Scientist: A phenylalanine near the start of the target's chain sits in a mostly helical site. The target is a DnaD domain-containing protein from Lactobacillus selangorensis, and its partner is a 76-residue minibinder.

The target sequence is: MTMDLFTALKGYRNWLERNALAPNAQVLWFHILMVANEAFWPEHISIRNSVLMTRTNIQSEKTLQRNRDVLVNKGLIKYHSGGKRQAGIYELIPFPTVPTTEGGQLTN

The starting binder is: SEEEEKFLREQMPLFLAAAQFMGVKGVERLIADAEKAMEDNKKEGEPESEALQDIKEALKKRLEEAKREKAARGAQ

In silico complex, binder last:
Amino acid sequence: MTMDLFTALKGYRNWLERNALAPNAQVLWFHILMVANEAFWPEHISIRNSVLMTRTNIQSEKTLQRNRDVLVNKGLIKYHSGGKRQAGIYELIPFPTVPTTEGGQLTN
Amino acid sequence: SEEEEKFLREQMPLFLAAAQFMGVKGVERLIADAEKAMEDNKKEGEPESEALQDIKEALKKRLEEAKREKAARGAQ
């Protein structure tokens, strides 16, 4: 099954049983999810800072970076700067799923 | 469950605000996702979710808006 938003939200709710995420970081993460969903969940998602700042109503790049750092440190995303005035590159880290119980091989 | 319903209700405003930035295909995807979530709840024996139904109805309104925006861009 391909990834979808409500599957991700279910994983997030389960993740919250043992973890916490500050509200501003949650807002940022959710908007990244929506971009991913619209793009059909590519492995790498290119998003300009200005787009995220507009959508989240974050007023400074310093605050945006702080919230991205929270998401990276919590293991929810990977982020790579594209440089000055370039789109950032985002990867969404999927929540753990139960492996196939019969005969399957787990590749990490 | 009541906890899942409450969670969806808490996320609903953020979800709908984010949907305002999505185009036609994105909103269609979200509607399909909501319908799949409702079907999965039925398979698990969960009560029907009013929050998912409300989200789906709001997304249908957004879909019509997105279609008008797309038509306007194509007419440039």
């Amino acid at each position: 099954m391909t990834m979808d938003l409500f599957t991700a939200l279910k994983g997030y709710r389960n993740w919250l049983e043992r973890n916490a995420l500050a509200p501003n970081a949650q807002v940022l993460w959710f908007h990244i999810l929506m971009v991913a969903n619209e793009a059909f969940w590519p492995e790498h998602i290119s998003i300009r800072n200005s787009v995220l700042m507009t959508r989240t109503n974050i007023q400074s790049e310093k605050t945006l970076q702080r919230n991205r750092d929270v998401l990276v440190n919590k293991g929810l995303i990977k982020y790579h700067s594209g440089g000055k005035r370039q789109a950032g590159i985002y990867e969404l880290i999927p929540f753990p799923t139960v492996p196939t119980t019969e005969g399957g091989q787990l590749t990490n | 469950s009541e906890e899942e319903e409450k969670f969806l209700r808490e996320q609903m405003p953020l979800f709908l605000a984010a949907a305002q930035f999505m185009g036609v295909k994105g909103v269609e995807r979200l509607i399909a996702d909501a319908e799949k979530a409702m079907e999965d709840n039925k398979k698990e024996g969960e009560p029907e979710s009013e929050a998912l139904q409300d989200i789906k109805e709001a997304l249908k309104k957004r879909l019509e808006e997105a279609k008008r925006e797309k038509a306007a861009r194509g007419a440039q």

Colleague: That phenylalanine is target F6. Every structure here is predicted, and every binding outcome is computed from those structures rather than measured. Each variant is compared with the reference, the best binder so far.

Scientist: Binder E28, in helix 2, has no steady target contact. Is predicted binding lower or higher after E28Q?

Colleague: Higher, so this becomes the reference. Q28 makes no steady contact either, and binder E4 stops resting against target R13. The contacts don't explain the gain.

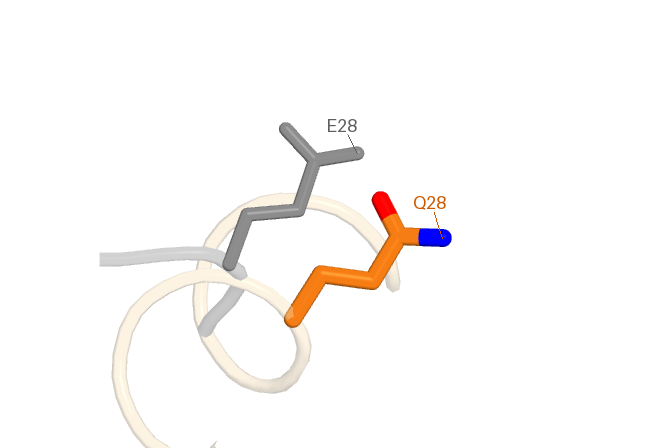
E28Q is shown with the old side chain gray and the new one orange; target residues, blue in close-ups, are too distant to appear. Throughout, dashed lines are the polar contacts of just the one model drawn; some don't hold up in repeat predictions, and the text doesn't count them.

Scientist: In helix 1, F15 touches target L5, F6, L9, F30 and M34, while F21 meets target T54 and R55. Is F15L/F21E predicted to strengthen or weaken binding?

Colleague: Predicted to weaken it. L15 keeps only F30 and M34, and E21 only R55. Losing either ring could reduce the surface buried.

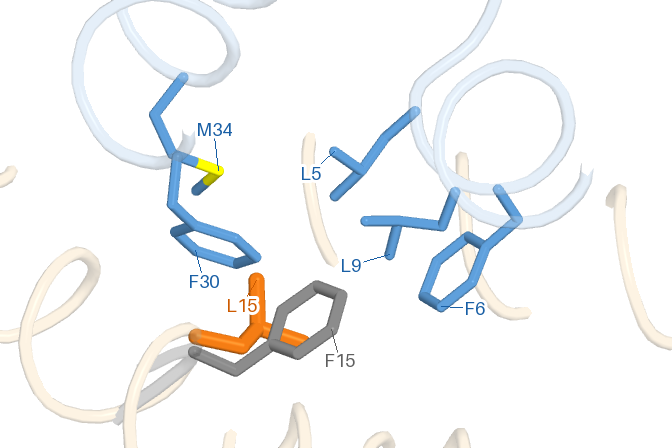
F15L is shown with target L5, F6, L9, F30 and M34.

Scientist: Binder F7, in helix 1, lies against target L9, Y12 and R13. True or false: F7A is predicted to bind less tightly than the reference.

Colleague: True, by a wide margin. The binder can no longer be placed reliably on the target. A methyl group probably cannot fill the space the ring occupies.

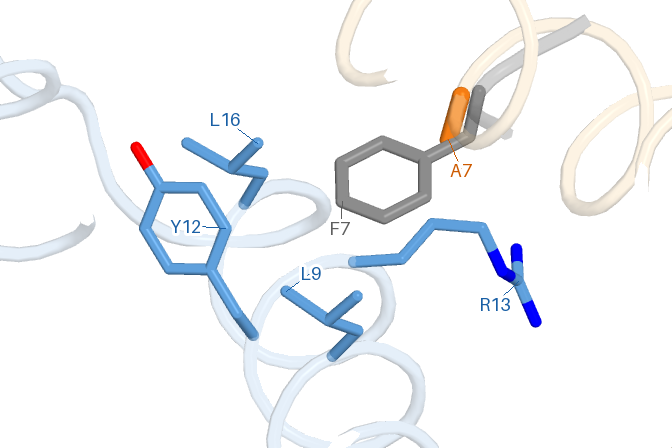
F7A is shown with target L9, Y12, R13 and L16.

Scientist: L30, in helix 2, contacts target M34. Which way is L30S expected to shift affinity?

Colleague: Downward; predicted affinity drops sharply. S30 hydrogen-bonds to target N37 but leaves M34, and binder F15 loses target L9 and F30. The polar bond seems a poor trade for hydrophobic packing.

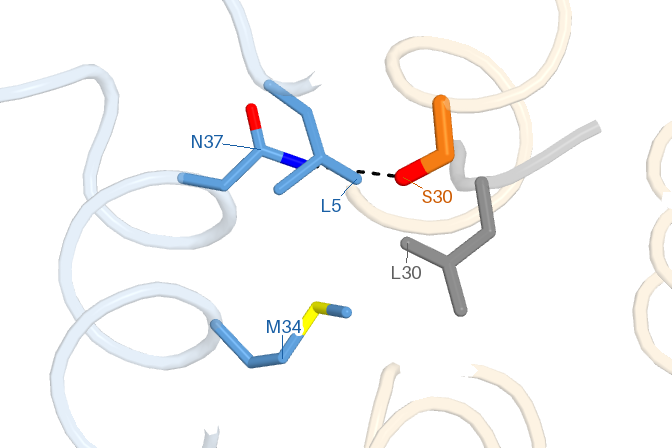
L30S is shown with target L5, M34 and N37.

Scientist: Binder F21 touches target T54 and R55, loop residue M22 touches target M34 and E38, and D40 in helix 2 sits near the similarly charged target D4. True or false: F21I/M22I/D40N would favor binding in the model.

Colleague: False; it would strongly disfavor it. N40 removes the like-charge pairing, but I21 keeps only R55, I22 only E38, and binder F15 also loses M34. Isoleucine's branching near the backbone may fit poorly, though no substitution is isolated.

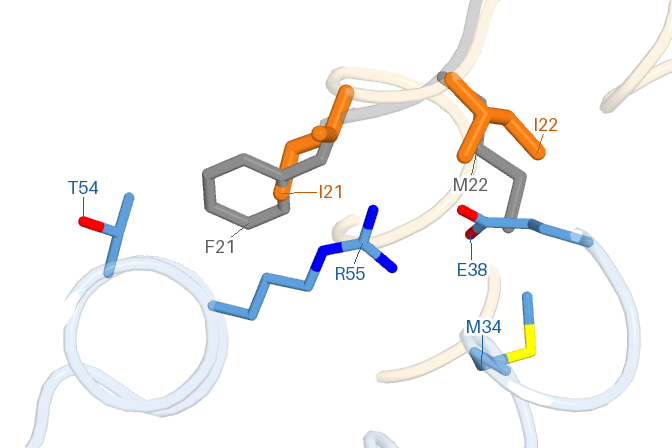
M22I and F21I are shown with target M34, E38, T54 and R55.

Scientist: Back to binder F15, amid target L5, F6, L9, F30 and M34. Is computed binding lower or higher after F15K?

Colleague: Much lower, and no dependable bound arrangement emerges. Burying a charge among those nonpolar side chains is probably costly.

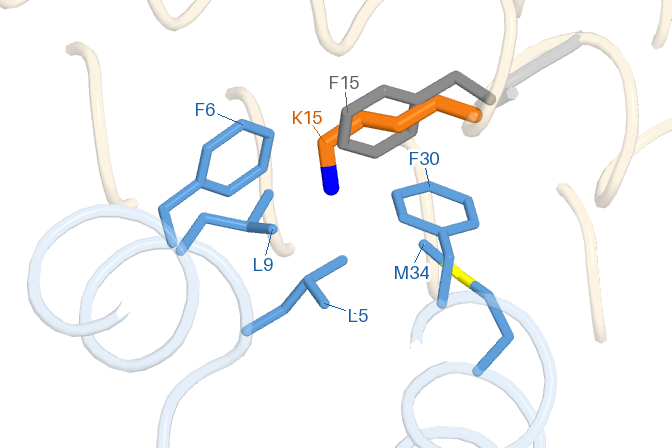
F15K, laid onto the earlier design's pose, is shown with target L5, F6, L9, F30 and M34.

Scientist: L14 in helix 1 touches target V27 and F30. R29 in helix 2 hydrogen-bonds to target N37, including its backbone, and leans on target F40. Is L14F/R29I predicted to strengthen or weaken binding?

Colleague: To weaken it greatly. F14 reaches target F30, H31 and M34, while binder F15 loses F30. I29 keeps only F40. The new ring may crowd its neighbor, and isoleucine cannot replace arginine's hydrogen bonds; either could matter.

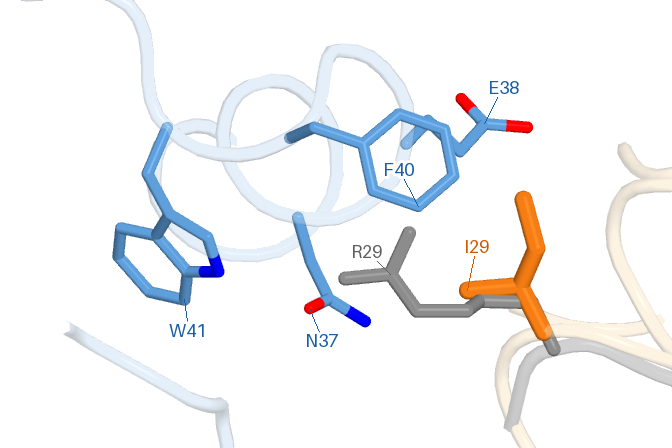
R29I is shown with target N37, E38, F40 and W41.

Scientist: Q11 in helix 1 hydrogen-bonds to target Q26, F21 meets target T54 and R55, and L30 meets target M34. True or false: Q11W/F21G/L30I is modelled as binding less tightly.

Colleague: True, far less tightly. W11 spreads across target L9, Y12, Q26, W29 and F30, and I30 touches target L5 and M34. However, G21 only grazes R55, and binder F15 loses M34. Those losses, or strain from the bulky tryptophan, may outweigh the added contacts.

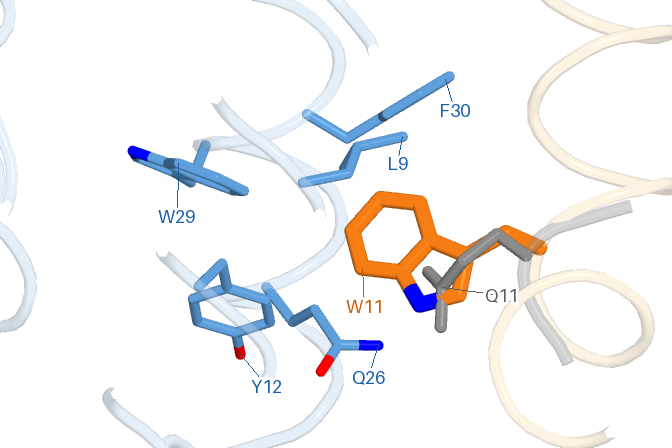
Q11W is shown with target L9, Y12, Q26, W29 and F30.

Scientist: Binder L14 sits on target V27 and F30, and F21 on target T54 and R55. Predict the direction in which L14R/F21H shifts affinity.

Colleague: Neither direction; predicted affinity is about unchanged, and the reference stays. R14 keeps F30 and hydrogen-bonds to target Q26, a bond binder Q11 gives up. H21 retains T54 and R55, suggesting that its ring can stand in for phenylalanine.

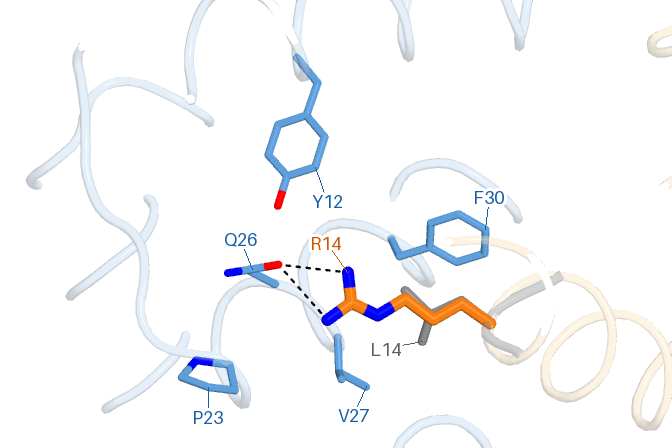
L14R is shown with target Y12, P23, Q26, V27 and F30.

Scientist: Now take binder F21 alone, against target T54 and R55. True or false: F21L would be expected to favor binding.

Colleague: False; it would disfavor it. L21 touches only R55, and binder M22 loses target M34. A flat ring seems to span T54 and R55 better than a branched chain does.

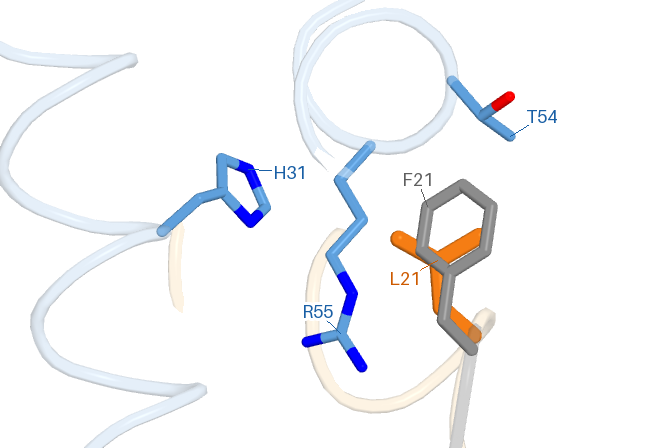
F21L is shown with target H31, T54 and R55.

Scientist: Beside that same F21 contact, binder M22 meets target M34 and E38. Is F21Y/M22G predicted to strengthen or weaken binding?

Colleague: Predicted to weaken it. Y21 preserves contact with target T54 and R55, while G22 merely brushes E38. That points toward the missing methionine, without clearing tyrosine.

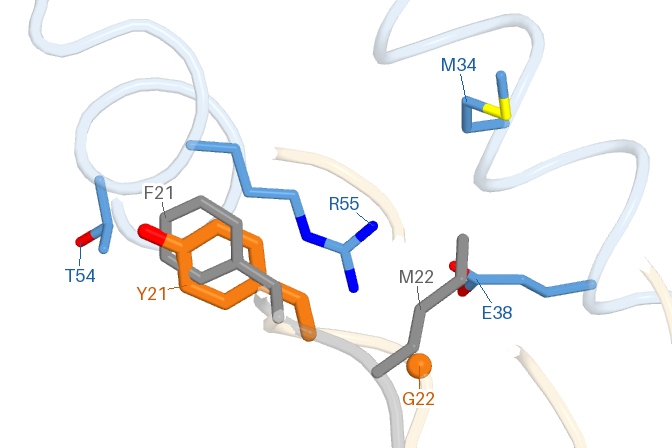
F21Y and M22G are shown with target M34, E38, T54 and R55.

Scientist: L52 in helix 3 touches target F6, while F21 covers target T54 and R55. True or false: F21D/L52N is predicted to bind less tightly.

Colleague: True, much less tightly, with no trustworthy placement to read contacts from. Both substitutions replace nonpolar surface with polar groups, so either could be responsible.

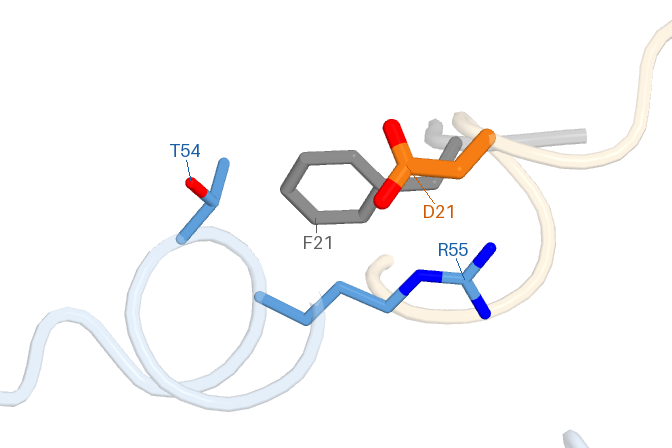
F21D, laid onto the earlier design's pose, is shown with target T54 and R55.

Scientist: In helix 1, E3 forms a salt bridge with target R13 but lies near the negative target E17. L8 touches target F6, and F21 target T54 and R55. Which way does E3A/L8F/F21H shift predicted affinity?

Colleague: Upward, and all three join E28Q in the reference. A3 has no steady contact, F8 reaches target F6, L9 and K10, and H21 keeps T54 and R55. Binder E4 now packs against R13 and forms a salt bridge with it. Broader packing and less repulsion are plausible reasons, but their shares are unknown.

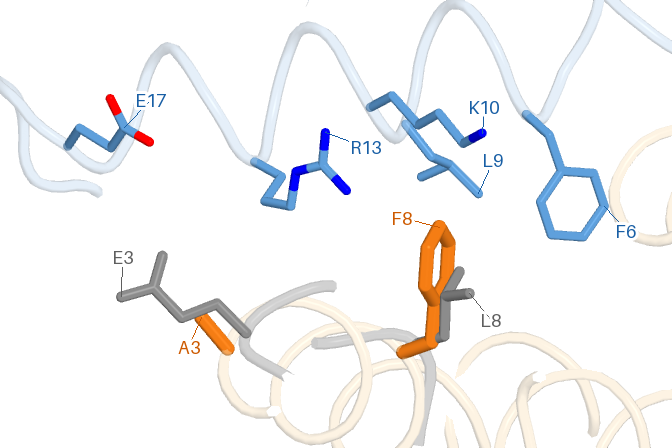
L8F and E3A are shown with target F6, L9, K10, R13 and E17.

Scientist: So binder E4 in helix 1 pairs with target R13, while R29 engages target N37 and F40. Is modelled binding lower or higher after E4D/R29T?

Colleague: Lower. D4 on the binder keeps the salt bridge but loses the packing, and T29 scarcely reaches N37. The shorter side chains may lack the necessary reach.

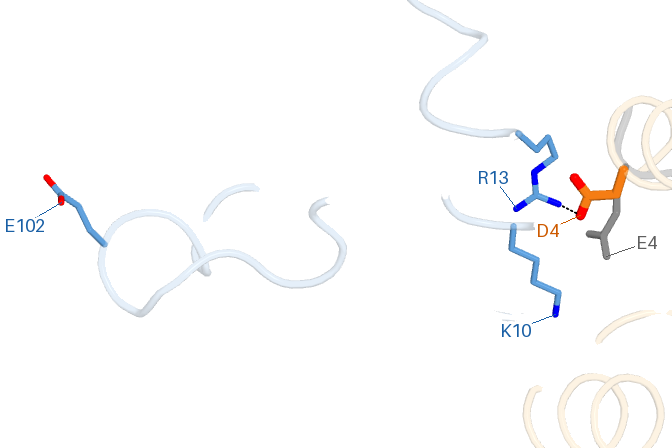
E4D is shown with target K10, R13 and E102.

Scientist: Binder E46, in a loop, has no steady target contact, and L52 rests on target F6. Is E46D/L52A predicted to strengthen or weaken binding?

Colleague: To weaken it greatly. Neither new residue holds a target contact. Uncovering F6 is the likelier cause, though the loop substitution could contribute.

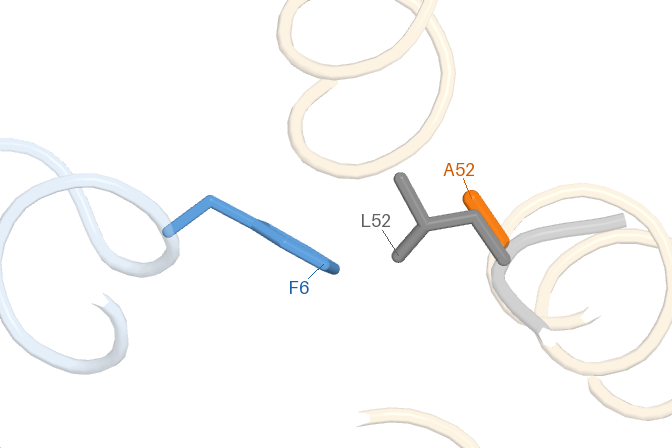
L52A is shown with target F6.

Scientist: Binder Q11 hydrogen-bonds to target Q26. D33 in helix 2 touches target F6 and hydrogen-bonds to target N37. True or false: Q11M/D33S is predicted to bind less tightly.

Colleague: False; it is predicted to bind more tightly and becomes the reference. M11 settles on target F30, while S33 keeps F6 and N37 and adds target L5. Binder E4 leaves target R13 and packs against target K10. Added nonpolar contact or removing a charge beside F6 may help.

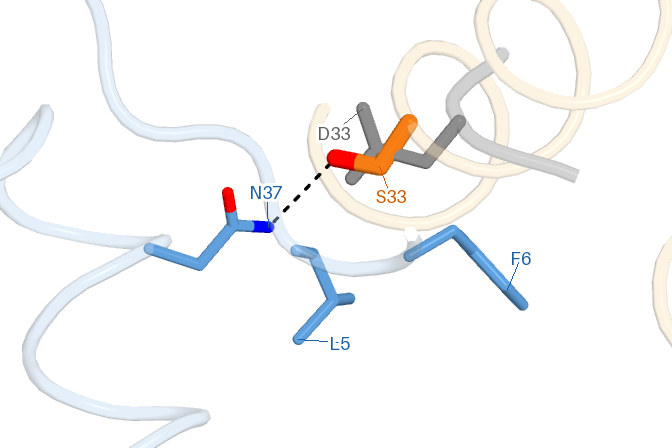
D33S is shown with target L5, F6 and N37.

Scientist: In helix 2, S33 meets target L5, F6 and N37, M38 has no steady contact, and N41 hydrogen-bonds to target K10. True or false: S33E/M38L/N41L would favor binding in the model.

Colleague: False; it would disfavor it. E33 keeps F6 and N37 but loses L5, and neither leucine makes steady contact. Target K10 loses its hydrogen bond and its contacts with binder E4 and F8. Those losses, or the charge restored beside F6, could explain the drop.

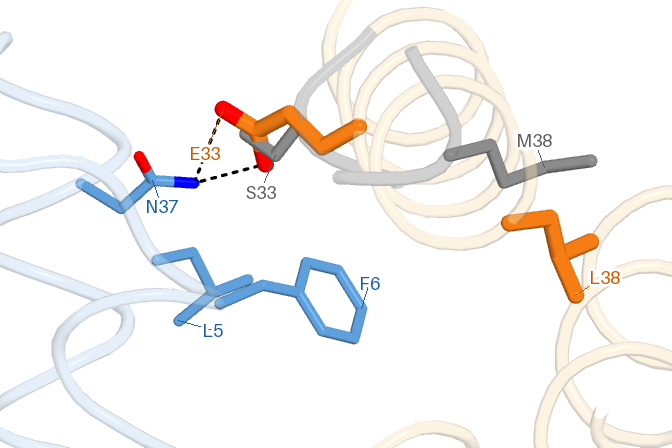
S33E and M38L are shown with target L5, F6 and N37.

Scientist: Which design comes out best overall?

Colleague: The one carrying E3A/L8F/Q11M/F21H/E28Q/D33S. It is predicted to bind far better than the start, with a confidently modelled interface.

Its sequence is: SEAEEKFFREMMPLFLAAAQHMGVKGVQRLIASAEKAMEDNKKEGEPESEALQDIKEALKKRLEEAKREKAARGAQ

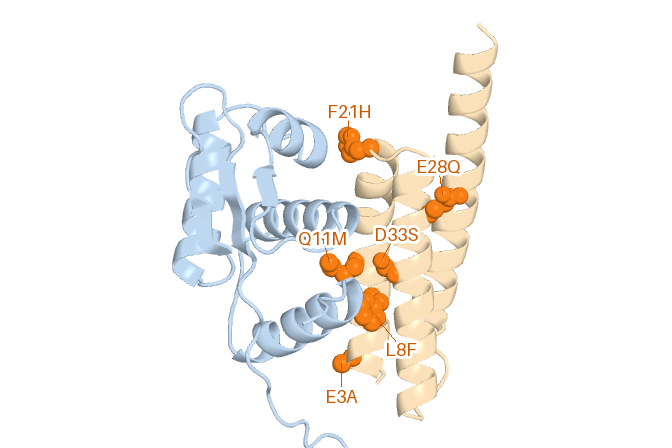
The final complex shows the target pale blue and the binder pale orange, with side chains that differ from the start as orange spheres.

Scientist: What does this target want from a binder?

Colleague: The predictions favor nonpolar cover over target F6, L9, F30 and M34. In helix 1, that means aromatic rings at binder positions 7 and 15, with F8 and M11 each belonging to an improved combination. Binder M22 and L30 cover target M34, while binder A34, A37 and L52 gather around target F6.

Around that core, they favor a ring such as histidine or phenylalanine at binder position 21, against target T54 and R55. They also favor a long hydrogen-bond donor at 29 and a small polar residue at 33, both facing target N37, and polar partners at 4 and 41 for target K10. Most of these outer preferences are inferred from combined substitutions.

The clearest things to avoid, each predicted to weaken binding on its own, are alanine at 7, lysine at 15, leucine at 21 and serine at 30. Across the variants, the predictions favor preserving the existing packing while extending it.